A binder for this site on a bacterial DUF1963 domain-containing protein has to satisfy a chemically mixed surface. Aromatic rings need covering, acidic side chains lie among them, and loops expose backbone groups that give up water cheaply only if offered another partner. Target and binder are paired here only in modeled complexes, so the structures and every binding outcome are predictions, not measurements.

The target sequence: MTILPRVIRPFQRTAWIPLIKEGDNSVLSSKFGGTPWLAQDEQWPRCQHCGQPMPLFLQLNLNRLPEPVNETFGAGLLQLFYCTNTEPHCESECEAFFPFTQGKLVRVVEHDGCERSGEFPKNLQNFEPKWIVDWRGVSDYPGWEEGYASGIELSDAEWEQLTEAGFPRSGAKLAGWPLWIQGIEYPHCPICQSRMRLVFQLDSDDHVAYQFGDAGCGHITQCLIHHSQVAFAWACS

The starting design, a 76-residue minibinder: GLSKGEIKYAEKLAEKTIKLIEKGKYQTAYNNSQQLVYNDPRIAREVFEFLKEFLEDNADNPDVKRIYEYLKSALA

Computed backbone of the complex, before any changes:
């Protein structure tokens, strides 16, 4: 049992660790990789830089989240498609830090309940699908970045104690505190300029067989008011 | 202006950048600088103030000079 500094207790958040089964399920289910829900006649999303189809990294059914956060992020399917093309080298990696750039598609779609996906591209190299069947709630705490910026009065040794205890949590997670690699990186909503909040953290080779640069970590964020405004960016060491 | 906490955060970011440069991780330090300027120019200016003397003193190294010139230009 790790004893944490008393001052940090009010800053606890629940992070939700996805529990997975290998394989694909309904096109309406939460998943890593596999088959997205697409509207009738919608073509599979393509990278705006290189034109190649982009694999699905994550689909979250926002109507089926754990009870405490259910509908917190609105309704519909949150989807992340990200360009993985290396032949010829695509510029999507050069855009890693920029949340609204064109080597990705991050969006929330309203589905019609129909279990229909679009036509599967012939050249798509997709990830082994993993169906998210449930969630496990765990405690999470901020790192030194948000701690100092927010004026939380912990000593350097106490911040080190939190880091050694594994906070903020690494790995794929819904909500909680972002594990920042390169400092605080909250985007601002293009509509209202409010600071966007963490929805989902993606880690390299955690459920998706992909490296964000050198073992990087990516964050999907959403406007608190405009739930259709979502962003994705990643950073590495 | 920045809060007391934000100034402390900027100081810690500057310390991290110095450590990266001392380890020869220049591309990482450069990428972090770009990201910071994009994300929060208020914090970036404070980080640059903490870094300025160190970067100037080490600008004989072309990779360090690149970081210095980027921050100087981007935050002008």
């Amino acid at each position: 049992m790790t004893i944490l500094p008393r001052v940090i207790r009010p800053f606890q958040r629940t992070a939700w660790i996805p529990l997975i089964k290998e394989g694909d399920n309904s096109v309406l289910s939460s998943k890593f990789g596999g088959t997205p829900w697409l509207a009738q006649d919608e073509q599979w999303p393509r990278c705006q830089h290189c034109g190649q189809p982009m694999p699905l990294f994550l689909q979250l059914n926002l109507n089926r989240l754990p009870e405490p956060v259910n509908e917190t992020f609105g309704a519909g399917l949150l989807q992340l498609f990200y360009c993985t093309n290396t032949e010829p080298h695509c510029e999507s990696e050069c855009e890693a830090f920029f949340p609204f750039t064109q080597g990705k598609l991050v969006r929330v779609v309203e589905h019609d309940g129909c279990e229909r996906s679009g036509e599967f591209p012939k050249n798509l190299q997709n990830f082994e699908p993993k169906w998210i069947v449930d969630w496990r709630g765990v405690s999470d705490y901020p790192g030194w970045e948000e701690g100092y910026a927010s004026g939380i009065e912990l000593s350097d040794a106490e911040w080190e104690q939190l880091t050694e205890a594994g906070f903020p949590r690494s790995g794929a997670k819904l909500a909680g505190w972002p594990l920042w690699i390169q400092g605080i990186e909250y985007p601002h909503c293009p509509i209202c300029q409010s600071r966007m909040r963490l929805v989902f953290q993606l880690d390299s080779d955690d459920h998706v067989a992909y490296q964000f640069g050198d073992a990087g970590c990516g964050h999907i964020t959403q406007c608190l008011i405009h739930h259709s405004q979502v962003a994705f960016a990643w950073a590495c060491s | 202006g920045l809060s007391k906490g934000e100034i402390k955060y900027a100081e810690k970011l500057a310390e991290k950048t110095i450590k990266l440069i001392e380890k020869g991780k220049y591309q990482t330090a450069y990428n972090n600088s770009q990201q910071l300027v994009y994300n929060d120019p208020r914090i970036a200016r404070e980080v640059f103030e903490f870094l300025k003397e160190f970067l100037e003193d080490n600008a004989d190294n072309p990779d360090v000079k690149r970081i210095y010139e980027y921050l100087k230009s981007a935050l002008a």

In the binder's first helix, K8, Y9 and K12 gather around a target helix bearing W144 and Y148. The second helix faces the target's loops, with N31 and Y38 against F97 to P99, and N32, Q35 and N39 against Q182 to E185. Each variant is compared with the parent sequence, meaning the best design so far.

The first variant combines Q34R, in the binder's second helix, with E46Q, in its third. Neither original residue has a lasting contact with the target. Computed binding goes up sharply. R34 forms a salt bridge with the target's E95 and lies against F98, while Q46 stays out of contact. Arginine suits such a spot, offering a charged tip to the acid and a long, flat side chain to the ring. It is the likelier source of the gain, though the edits are not tested separately. Both carry forward into the parent sequence.

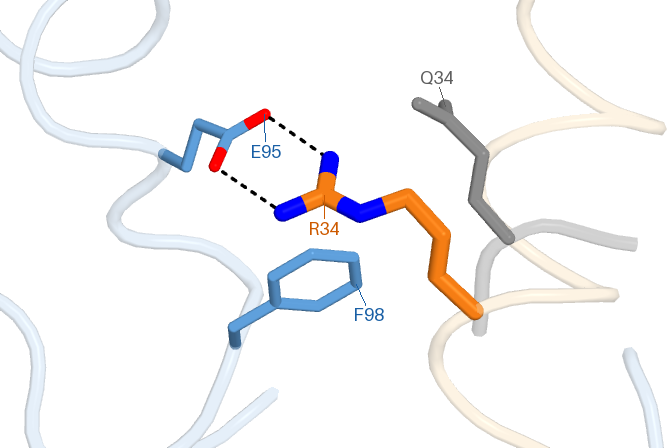
Q34R beside target residues E95 and F98, with the old side chain in gray, the new one in orange and the target's residues in blue. These views use one predicted model apiece and draw its polar contacts as dashes; a bond that most other predictions lack is treated as absent in the text.

E6D and K12Y come together in the first helix, where E6 rests on the target's A149 and K12 lies across W144 and Y148. The pair is predicted to impair binding severely. The model gives no reliable placement for this binder, so there are no new contacts to read. Aspartate may be too short to reach A149, or a rigid tyrosine may fit the target's rings less well than a flexible lysine.

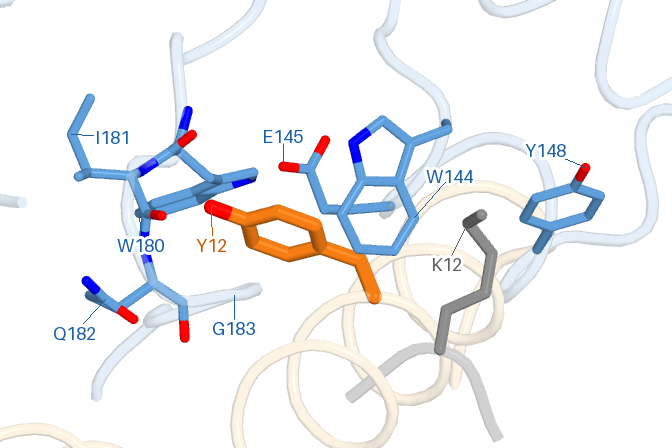
K12Y, with the variant laid onto the earlier design's pose, near target residues including W144, E145 and Y148.

Next are K8E and R34K. The binder's K8 leans on Y148 and pairs with D156, while R34 holds E95 and F98. Computed binding drops steeply. Neither new residue keeps a steady contact, although the binder's K12 picks up D156 and a hydrogen bond to Y148. E8 presumably meets repulsion from D156, and K34, though still positive, lacks arginine's reach and broad tip. Either could account for the loss.

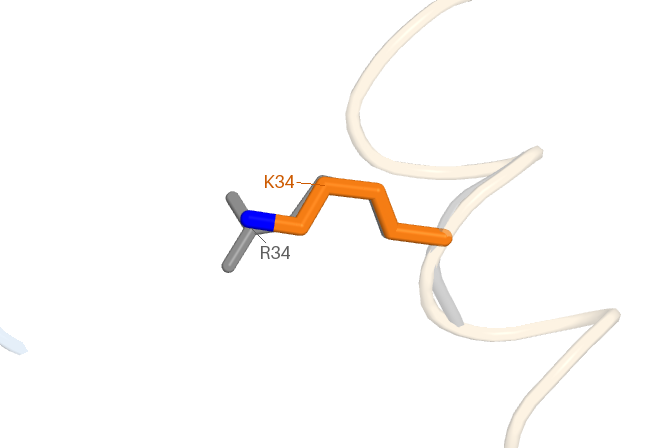
R34K, with the old binder laid onto the new pose and no target residue close enough to be drawn.

N32R changes a second-helix residue that both hydrogen-bonds to the target's Q182 and rests against it. Predicted binding is essentially unchanged. R32 stays on Q182, now bonding to its backbone, and adds a salt bridge to E185, while the binder's K25 engages S237. The cost of ordering and desolvating a long charged side chain may cancel what these contacts offer. The parent sequence keeps N32.

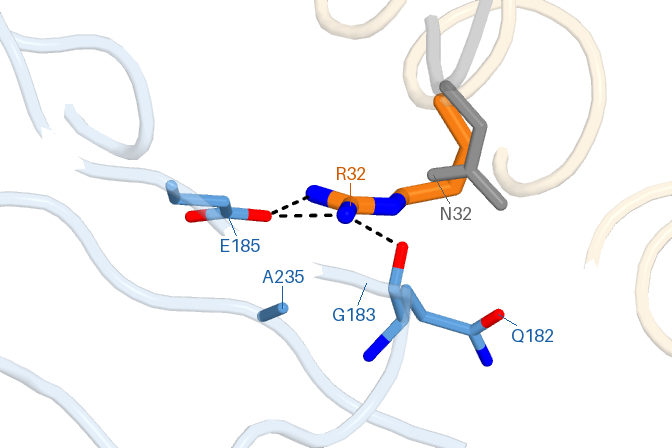
N32R with target residues Q182, G183, E185 and A235.

N32R appears again alongside T28V, one turn away, where the binder's threonine only grazes Q182. Computed binding again holds about level. V28 brushes the target's C236 and S237, and R32 bonds to both the side chain and backbone of Q182, this time without the bridge to E185. Position 28 seems peripheral enough that its hydroxyl matters little, at least beside R32. Neither edit is kept.

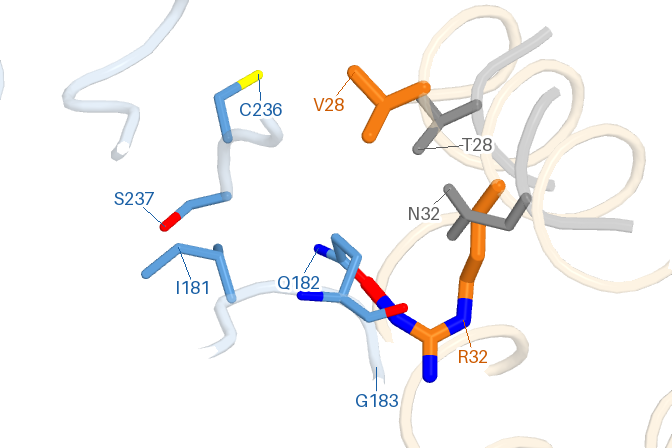
N32R and T28V near target residues including Q182, C236 and S237.

N32S puts a smaller polar residue in place of the asparagine that bonds and packs with the target's Q182. This edit is predicted to diminish binding greatly, and the binder no longer settles into a trustworthy pose. Asparagine and arginine can both reach Q182, whereas serine is probably too short to do the same job.

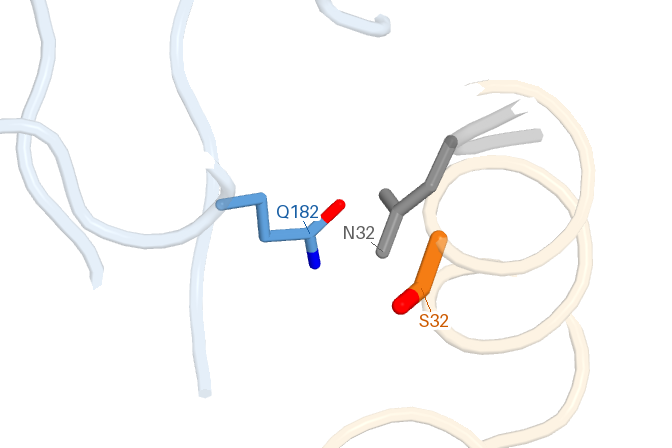
N32S next to the target's Q182.

Y9F removes a single hydroxyl from the first helix. The binder's Y9 nestles among W144, E145, Y148, A149 and I184, and hydrogen-bonds to the I184 backbone. Computed binding falls a long way, and the model cannot place the variant with confidence. Since the ring is retained, the likely cause is the missing hydrogen bond: a backbone group shielded from water is costly to leave without a partner.

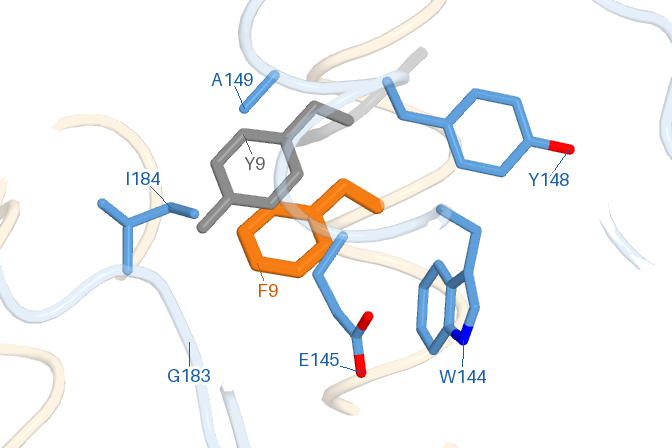
Y9F among target residues W144, E145, Y148, A149, G183 and I184.

L13A trims a first-helix leucine that makes only glancing contact with the target's W144, Q182 and G183. The edit is predicted to impair binding. A13 has no stable contact, and its neighbors suffer too: the binder's Y9 loses Y148 and A149, and K16 loses W144. The leucine's bulk probably helps hold those side chains in position, a role its own light contacts would not suggest.

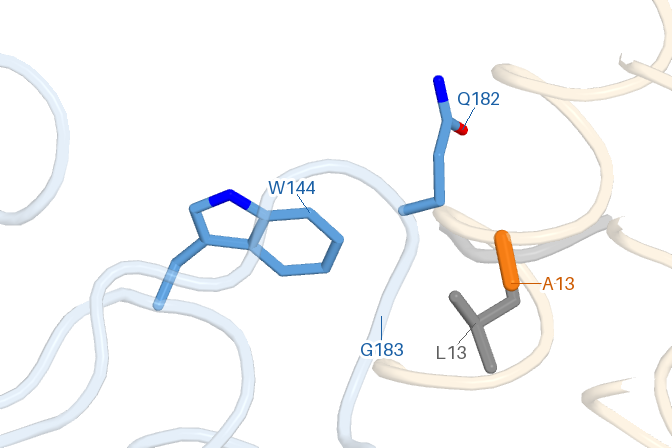
L13A facing target residues W144, Q182 and G183.

K25T falls in the loop between the binder's first two helices, where the lysine just reaches the target's S237. Computed binding goes down. T25 is out of contact, and changes spread across the interface. The binder's K12 takes over D156 from K8 and Y38 gains F98, while K16 slips off W144 and Q35 off E185. Losing a positive charge near an acidic surface may contribute, but the contacts offer no clear explanation.

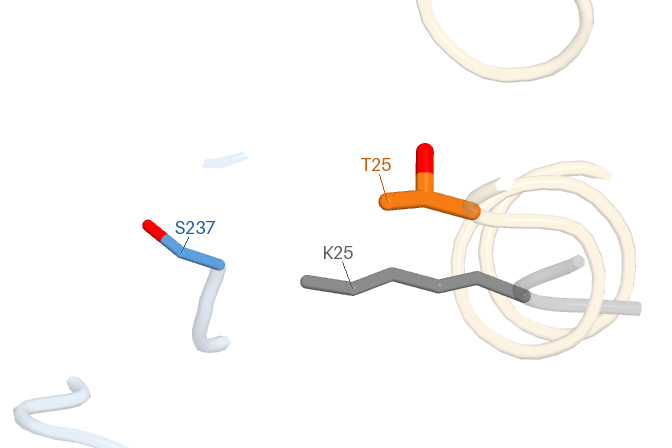
K25T near the target's S237.

E6D is then paired with K12I, replacing the glutamate on the target's A149 and the lysine spanning W144 and Y148. The predicted result is a large decline in binding, with no dependable pose. A branched isoleucine may cover those rings poorly and carries no charge. However, both substitutions at position 12 come with E6D, so the aspartate could be responsible each time.

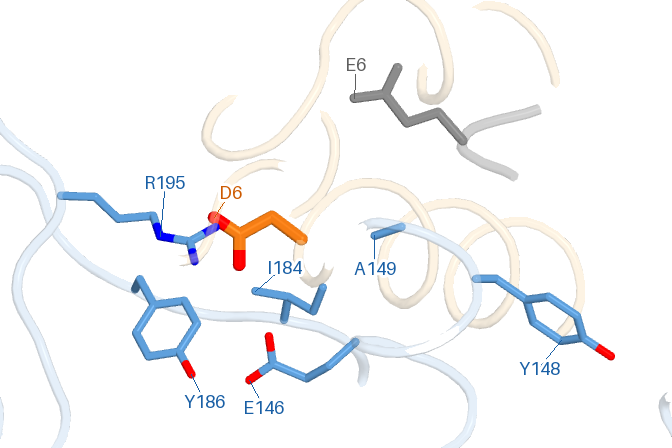
E6D, with the variant laid onto the earlier design's pose, near target residues including E146, Y148, A149 and I184.

K8T alters only the lysine that lies on the target's Y148 and pairs with D156. It is predicted to diminish binding drastically, leaving the binder's position uncertain. Short, neutral threonine cannot make the salt bridge and probably covers little of the ring. This single edit shows that position 8 matters to the prediction in its own right.

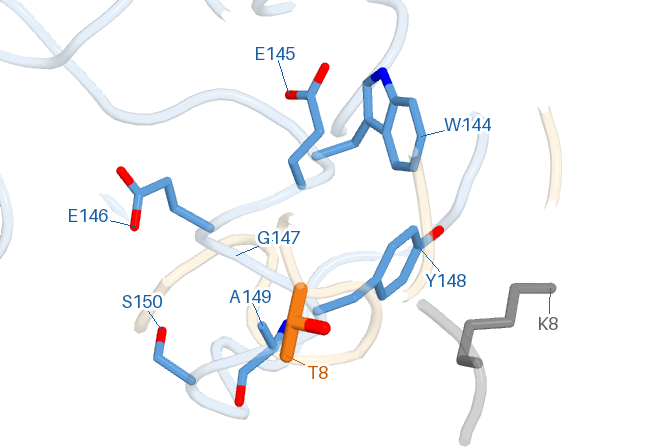
K8T, with the variant laid onto the earlier design's pose, near target residues including W144, Y148 and A149.

Another variant combines Y9F with R34Q, changing the tyrosine bonded to the target's I184 backbone and the arginine on E95 and F98. Computed binding plunges, and no convincing pose emerges. Glutamine cannot form the salt bridge, but Y9F alone already causes a loss of this order, so little can be learned here about position 34.

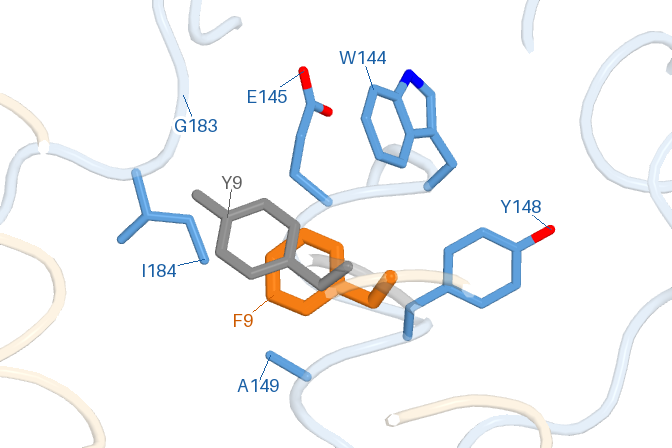
Y9F in the double variant, with target residues including W144, Y148 and I184.

Y9N and N31K edit both interface helices, replacing the tyrosine seated between the target's W144 helix and I184, and the asparagine resting on F97. Together they are predicted to impair binding heavily. The binder shifts, and N9 touches Y148 and bonds to the E145 backbone but no longer holds I184. K31 bonds to the backbones of F97 and W234, packs against F97 and F98, and forms a salt bridge with E185. Given the Y9F result, losing the tyrosine probably outweighs these contacts, although K31 is never tested alone.

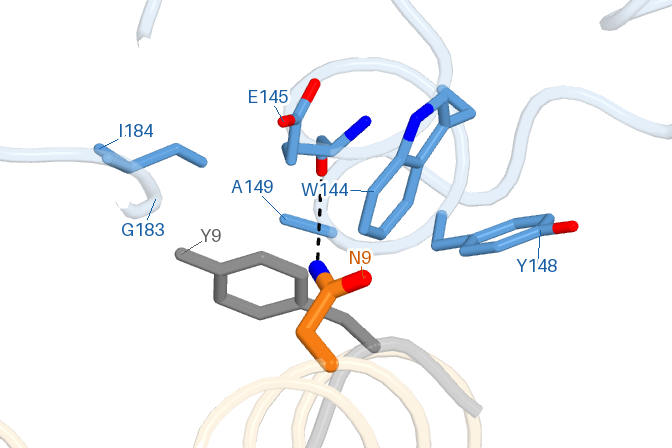
Y9N with target residues including W144, E145, Y148 and I184.

Q35K replaces a second-helix glutamine lying against the target's F98 and E185. This edit is predicted to boost binding. K35 hydrogen-bonds to the backbones of F97 and W234, forms a salt bridge with E185, and runs along F97 and F98, while the binder's Y38 gains contact with F98. These are the partners K31 found, now reached with Y9 intact. Backbone carbonyls and a carboxylate plausibly make a good nest for an ammonium group, with the rings sheltering the lysine's hydrocarbon stem. Q35K joins the parent sequence.

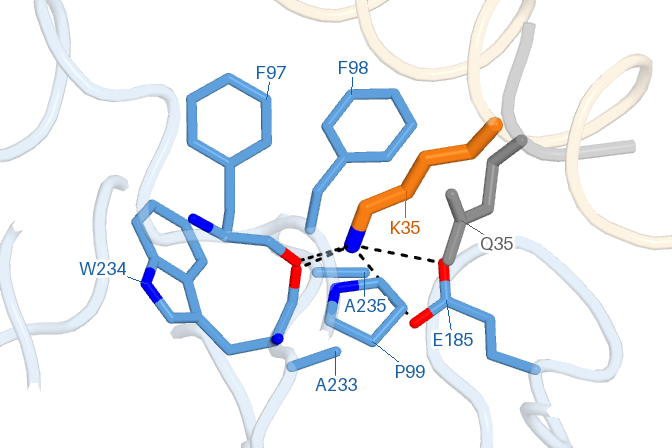
Q35K among target residues including F97, F98, E185 and W234.

K8L and R34A put nonpolar residues where the binder's lysine engages Y148 and D156 and its arginine engages E95 and F98. Against the new parent sequence, computed binding goes down. L8 still touches Y148 and A34 still touches F98, but both salt bridges are gone. The binder's K12 picks up D156, while K25 loses a salt bridge to D214 and N39 its bond to the I184 backbone. Touching the rings apparently cannot replace the charge pairing, though the loss cannot be divided between the edits.

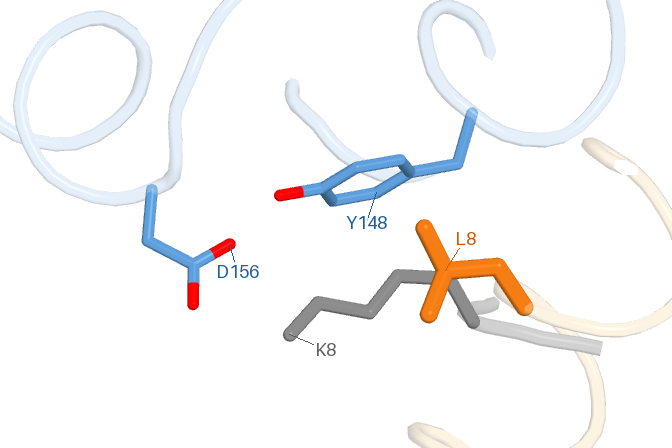
K8L beside target residues Y148 and D156.

The best design overall carries Q34R, E46Q and Q35K. It has a confidently modeled interface and is predicted to bind far better than the start.

Its sequence: GLSKGEIKYAEKLAEKTIKLIEKGKYQTAYNNSRKLVYNDPRIARQVFEFLKEFLEDNADNPDVKRIYEYLKSALA

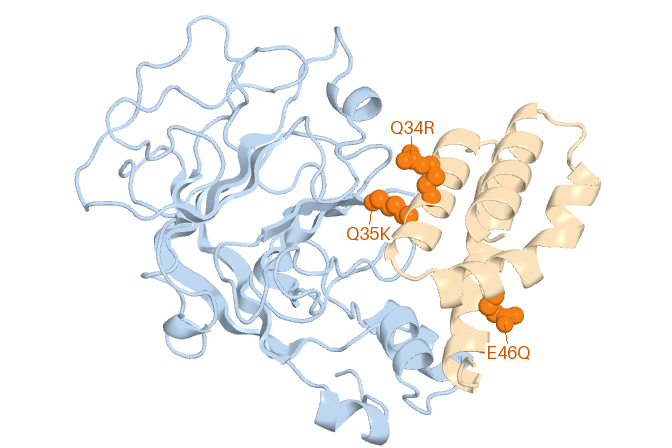
The whole final complex, with the target in pale blue, the binder in pale orange and the side chains that differ from the start as orange spheres.

For this target, the predictions favor long, positive side chains that lie along an aromatic ring and end at an acid. On the binder, that means lysine at 8 for Y148 and D156, arginine at 34 for F98 and E95, and lysine at 35 for E185 and the nearby backbone. The evidence for positions 8 and 35 includes single edits, whereas that for 34 comes only from pairs. The predictions also favor tyrosine at 9, with its hydroxyl available to the I184 backbone, a polar residue at 32 long enough to reach Q182, and the retention of L13 and K25. E6 and K12 are best left together, since their roles remain unseparated. The changes to avoid are shortening these side chains, neutralizing or reversing their positive charges, and removing the Y9 hydroxyl. An extra salt bridge alone, as R32 shows, need not improve predicted binding.